Designing a nanobody against a DUF6841 domain-containing protein

Target, from Woeseia sp.: MRLGKREILVGLVFLFGQLAHADDASAKIYEYFGVFNDKDLEQITNNIYAMPLLVGGGEGHLVWNDAESATNSLRNTYKEIESRGWKASVIDNTKTCTLSANLALVDVKFSRMNGEGKAIPPEIRTTLYVLKKTAEGWRIIAFFGHGSAHRPSC

Starting nanobody: QVQLQESGGGTVQPGGSLKLSCSAAPENSISTYTMGWFRQAPGQEREFVAGIISNGAVTYYADSVKGRFTISRDNAMNAVYLQMNSVKAEDTAVYYCAAMKYPQRLGNPDNYDYWGQGTQVTVSS

Folding the sequences together gives this model.
Amino acid sequence: MRLGKREILVGLVFLFGQLAHADDASAKIYEYFGVFNDKDLEQITNNIYAMPLLVGGGEGHLVWNDAESATNSLRNTYKEIESRGWKASVIDNTKTCTLSANLALVDVKFSRMNGEGKAIPPEIRTTLYVLKKTAEGWRIIAFFGHGSAHRPSC
Amino acid sequence: QVQLQESGGGTVQPGGSLKLSCSAAPENSISTYTMGWFRQAPGQEREFVAGIISNGAVTYYADSVKGRFTISRDNAMNAVYLQMNSVKAEDTAVYYCAAMKYPQRLGNPDNYDYWGQGTQVTVSS
């Protein structure tokens, strides 16, 4: 929410952040999409994910037990989405449910874009991320793709 | 805090060409940001012109400039460019460079965190 140079210094600079972009869990998700688009596998496995990681959103689910298995799975994911023209994923919005000081859900509405900035069908995608705050900060411990008709309410 | 500076604006004949540049100081790298060009004519709302993600793999253009304008970036020079070809009277506007820290929709000005001061482009007809 950037019109948001909003008269803020205390000084005179006031930070008007009352919603999802200001919380640490959603901030981790925005960081994740950035490094995912850069295909920075080392940043993802070291600073975004925490192992073991549960991945679902279809007929089954997988557990990625360590950085090597996550890296291999990410490479396969990139191969699959690139075969459909993927160049970047971009966020429309997030919905954050803070369940405790160290547990949060962040539901992300996003699109996958081709090189001409057009969305690759389905045009709207939603994924629920489960994050836990570790000694090193917030980390993704699970995520589940889901249909966009229903989003979490909290 | 990133301070963006546009340059290259001026007067150009209809059908001519002009190249705009936008840069930041070396200590304020923009290489990880999505960059956009917007424009605003008097009495109009700011409108999206073109955008490019951090690694250059996605470019996106407003329909009104497709085929005439090209966005590019040079991360080593900490800069983004807008090549304007076949300019028309309706391209007359102040052009703004903008930077988006995290990947969101390129055409929405509310998603951009940092803005330049703007450079005037005038197409004399």

The site spans a helical stretch of the target (Y30 to D38), strands (K87 to D92, S111, M113) and a loop (N114 to G117). The nanobody's CDR2 meets target D38, K87 and the loop, while CDR3 meets the helix, I91 and D92. Numbering is sequential along each chain, not by an antibody scheme. Every structure and binding effect here is computed, not measured. Swaps are always in the binder, and each design is compared with the best so far, called the reference.

1. Problem: I53, in CDR2, only grazes target K87 and A88. What does I53L do? Solution: It is expected to reduce affinity, so the starting nanobody remains the reference. The complex cannot be modelled reliably, leaving no contacts to explain the loss. Leucine and isoleucine differ only in branching, so shape may matter here.

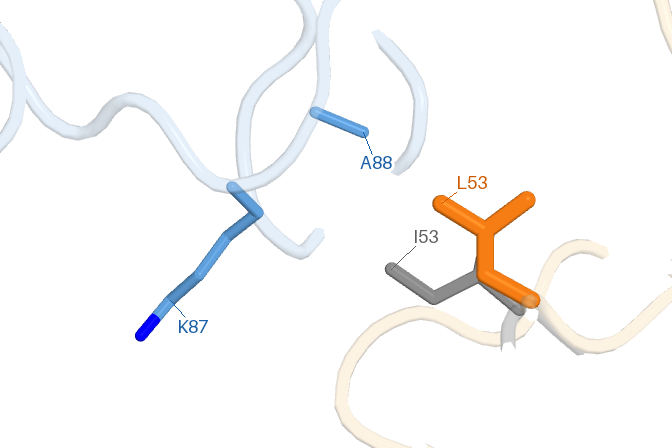
I53L beside target K87 and A88, with the old side chain gray, the new one orange and target residues blue. These views use one predicted model apiece and draw its polar contacts as dashes; the text goes by what most predictions agree on, which may be fewer bonds.

2. Problem: Binder A57 rests against target K87, which I53 brushes along with A88. How do I53M and A57L fare together? Solution: This is a better predicted binder and becomes the reference. M53 packs against target A88 and V90, L57 keeps the K87 contact, and binder N55 gains a hydrogen bond to the K87 backbone. Flexible methionine probably reaches farther along the strand, and leucine may cover more of the lysine's hydrocarbon stem. This design cannot separate their contributions.

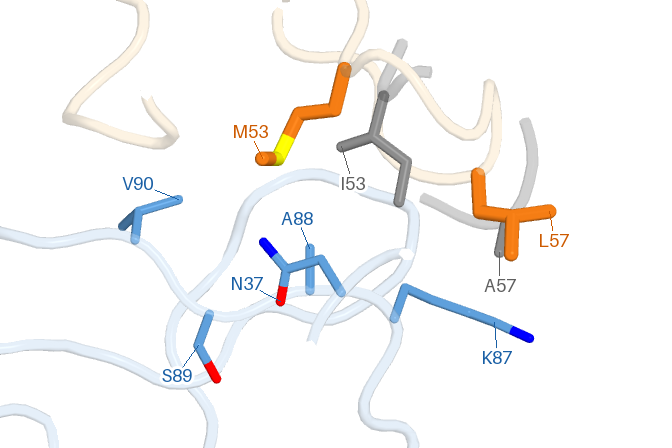
I53M and A57L with target N37, K87, A88, S89 and V90.

3. Problem: Binder L57 lies against target K87. What follows from L57W? Solution: The swap is predicted to be strongly deleterious and is dropped. W57 still touches K87, while framework K66 sits near the like-charged target K118, as it did at the start. The large ring may shift the binder, though the contacts give no clear account of so big a loss.

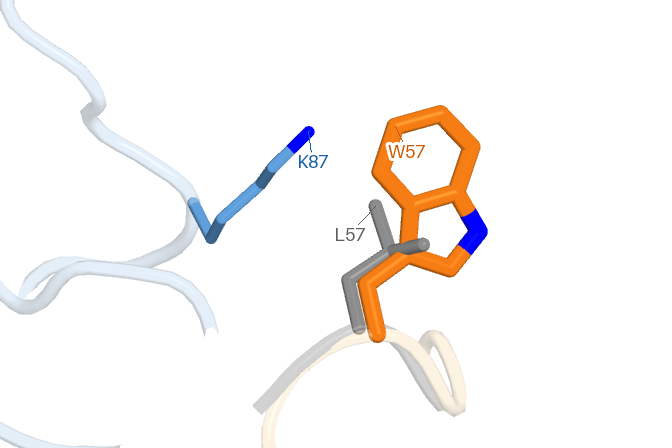
L57W next to target K87.

4. Problem: V58, in CDR2, also leans on target K87. What is the effect of one more carbon, through V58I? Solution: Affinity is expected to fall sharply, and the reference stands. I58 touches target K87, A88 and M113, but neighboring T59 loses its backbone hydrogen bond with target G115. The extra bulk plausibly holds CDR2 away from the loop, a cost that added packing does not repay.

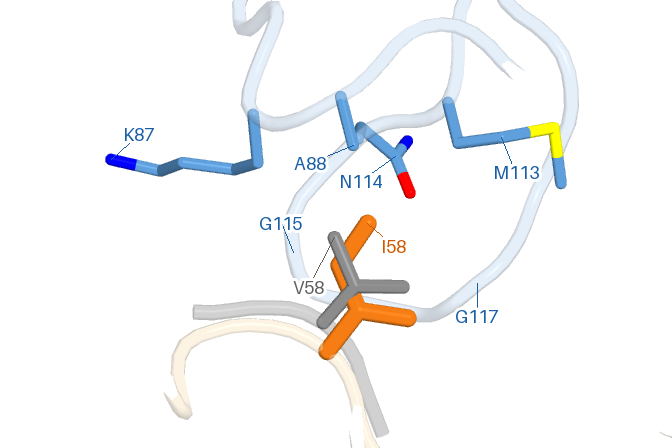
V58I among target K87, A88, M113 and G115.

5. Problem: Q104, in CDR3, packs against target Y30. How does Q104K compare? Solution: It is expected to enhance affinity, and the reference now carries it. K104 touches the same tyrosine, so the contacts do not explain the gain. Lysine's long stem may lie well along the ring, and its positive charge may suit a site containing acidic residues.

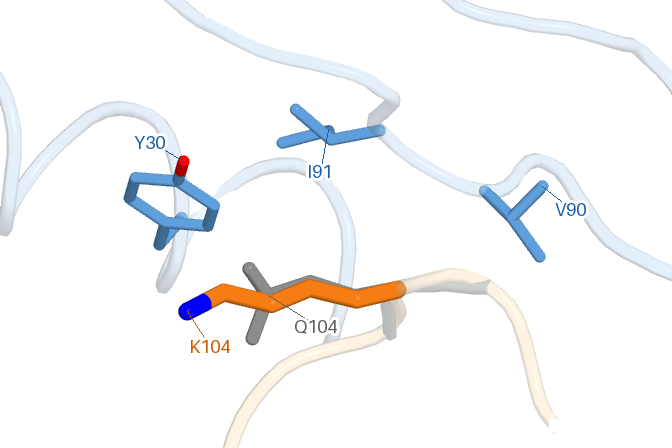
Q104K with target Y30, V90 and I91.

6. Problem: Binder M53 covers target A88 and V90, and T59 pairs its backbone with target G115. What comes of M53W with T59R? Solution: The result is a much poorer predicted binder and is set aside. W53 touches target N37 and A88 but not V90, R59 hardly reaches G115, and binder N55 loses its bond to the K87 backbone. Two larger side chains probably displace CDR2, though either could be responsible.

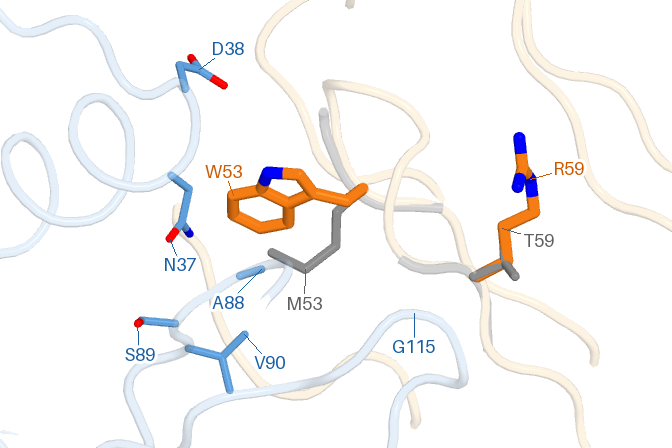
M53W and T59R near target N37, A88, V90 and G115.

7. Problem: Binder L57 contacts target K87, and K104 contacts target Y30. What happens when L57A and K104Q restore the original residues? Solution: The pair is predicted to be strongly deleterious, leaving the reference as it is. Both contacts persist, but binder N55 loses a hydrogen bond that the reference makes to the target N37 backbone. The drop exceeds the gain from Q104K in design 5, suggesting that leucine at 57 also contributes.

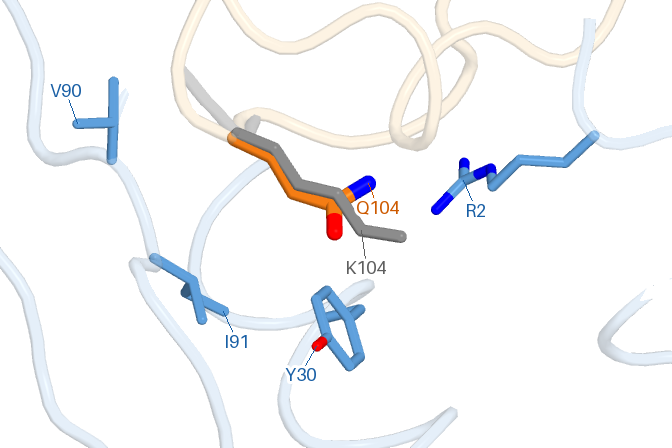
K104Q with target R2, Y30, V90 and I91.

8. Problem: With L57 on target K87 and K104 on target Y30, what do L57E and K104Q yield? Solution: They are expected to reduce affinity greatly, and neither is kept. E57 forms a salt bridge with K87 and Q104 stays on Y30, but binder N55 again loses its bond to target N37. As with alanine in design 7, the loss is large. An exposed ion pair, competing with water, may be a poor substitute for leucine's packing.

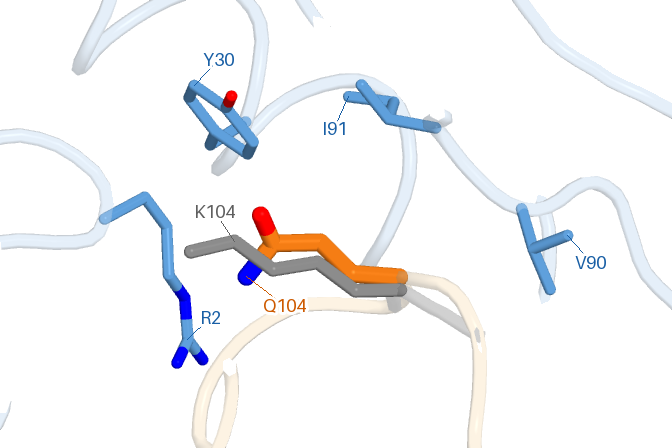
K104Q near target R2, Y30, V90 and I91.

9. Problem: Binder S54 hydrogen-bonds to target D38, and V58 sits against target K87. Where do S54A and V58Q lead? Solution: They give a far poorer predicted binder, which is discarded. No dependable binding arrangement emerges. Alanine removes the bonding hydroxyl, and glutamine puts a longer, polar group where isoleucine already seemed too bulky. Either change could account for the result.

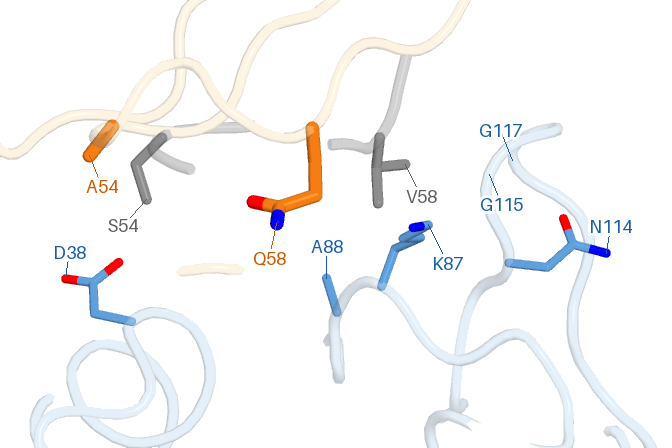
S54A and V58Q with target D38, K87, A88 and G115.

10. Problem: Binder N28 and T34, in CDR1, make no lasting contact with the target. What do N28T and T34N do? Solution: Together they are predicted to be beneficial, and both enter the reference. Neither new residue touches the target steadily, so direct contacts offer no explanation. An indirect effect on the binding loops is possible, and neither swap can be credited alone.

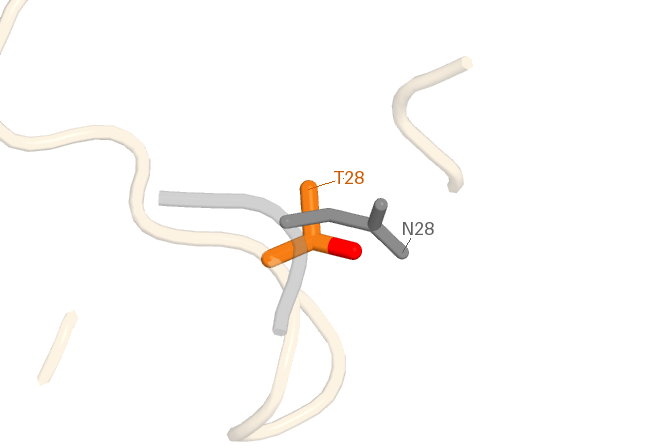
N28T, with no target residue close enough to be drawn.

11. Problem: Binder R105 forms a salt bridge with target D92 and a hydrogen bond with S111, while L57 packs on target K87. How does L57E fare with R105N? Solution: A steep fall in affinity is expected, so the reference holds. E57 again pairs with K87, but N105 only skims target V90 and I91, and binder V58 loses a contact the reference makes with target M113. Short, neutral asparagine probably cannot replace arginine's reach and charge, although L57E may share the blame.

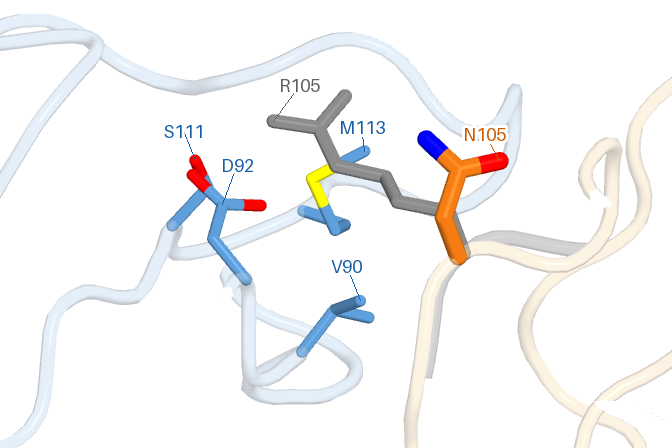
R105N with target V90, D92, S111 and M113.

12. Problem: Binder N55 hydrogen-bonds to the backbones of target N37 and K87, and K104 lies on target Y30. What results from N55S and K104Q? Solution: This is a poorer predicted binder and is not carried forward. S55 has no steady contact, and Q104 remains on Y30. Binder P103 gains target V90, while V58 loses target M113. Serine is probably too short to bridge helix and strand, but undoing design 5 could itself explain the loss.

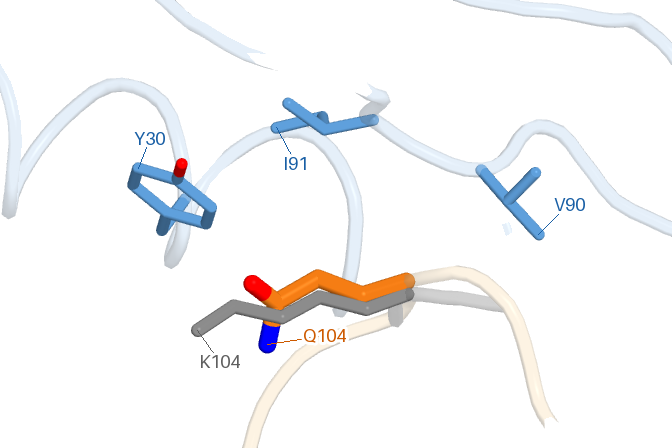
K104Q beside target Y30, V90 and I91.

13. Problem: Binder P103 packs against target F33 and G34 and shares a backbone hydrogen bond with I91, while K104 meets target Y30. What about P103V with K104D? Solution: The combination is predicted to be highly deleterious and is dropped. The binder cannot be placed with confidence. Losing proline may loosen CDR3, and aspartate is short and reverses the charge at 104, but the two effects cannot be separated.

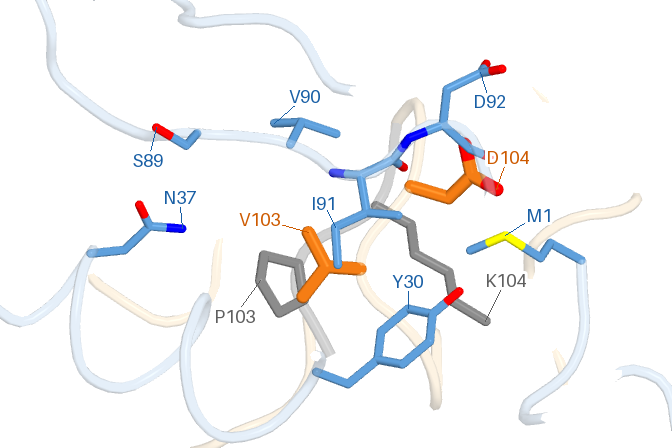
P103V and K104D with target Y30, N37, V90, I91 and D92.

14. Problem: Binder N55 links target N37 and K87, and K104 rests on target Y30. How does N55S do alongside K104G? Solution: Affinity is expected to drop greatly, and the reference is unchanged. The modelled placement is unreliable. Design 12 differs only in having glutamine at 104 and loses less, which points to glycine. It offers Y30 no side chain and may make CDR3 too flexible.

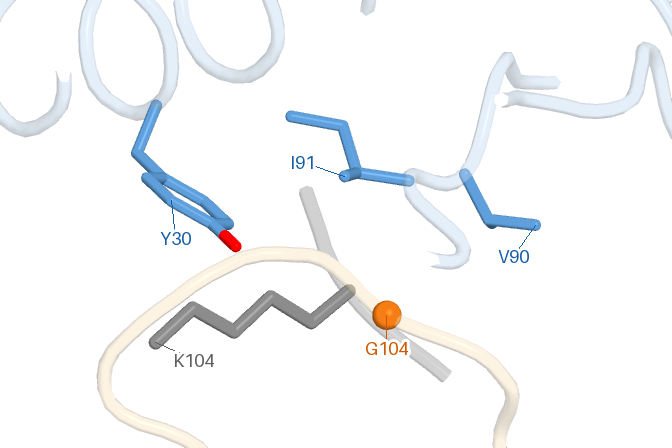
K104G with target Y30, V90 and I91.

15. Problem: Y60, in CDR2, packs against target G117. What does Y60L change? Solution: The swap is predicted to be deleterious and is not kept. L60 makes only glancing contact with target E116 and G117, and binder V58 loses target M113. A flat ring probably covers the exposed backbone at glycine better than a shorter, branched chain.

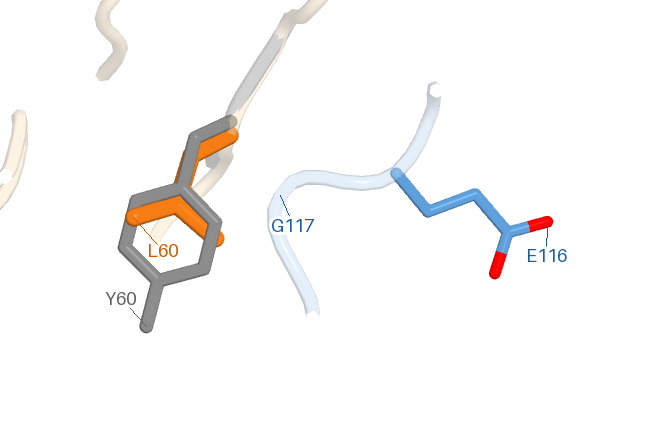
Y60L beside target E116 and G117.

The best overall is design 10, carrying N28T, T34N, I53M, A57L and Q104K. It is a far better predicted binder than the start, with a confidently modelled interface.

Final nanobody: QVQLQESGGGTVQPGGSLKLSCSAAPETSISTYNMGWFRQAPGQEREFVAGIMSNGLVTYYADSVKGRFTISRDNAMNAVYLQMNSVKAEDTAVYYCAAMKYPKRLGNPDNYDYWGQGTQVTVSS

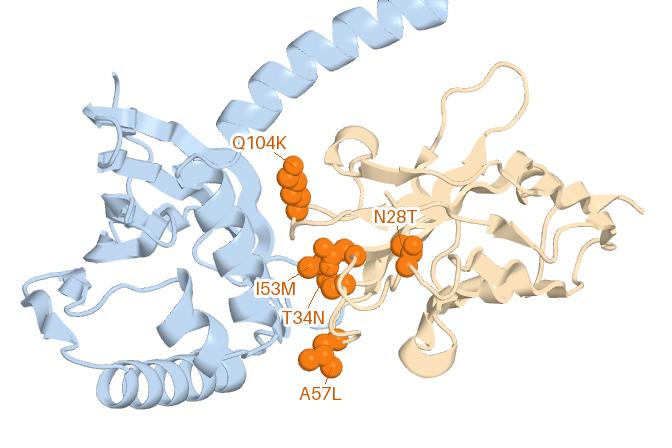
The final complex, with the target pale blue, the binder pale orange and side chains that differ from the start as orange spheres.

Against this target, the predictions favor modestly sized hydrophobic residues in CDR2: M53 over target A88 and V90, and L57 and V58 against K87. They also favor room for T59 to pair its backbone with target G115 and G117, and an aromatic Y60 over G117. Binder N55 bridges the target N37 and K87 backbones, though its value is never isolated.

In CDR3, the favored pattern has Y102 on target Y30 and E31, P103 on F33 and G34, long, positive K104 on Y30, and R105 reaching D92 and S111. Of these, only 104 is swapped alone. The CDR1 pair T28 and N34 is favored for unclear reasons.

The predictions argue against leucine at 53 or 60, tryptophan at 57, extra bulk at 58 and glycine at 104. Glutamate at 57 appears only in much poorer predicted binders despite its salt bridge, so a new contact is not enough to make a better design.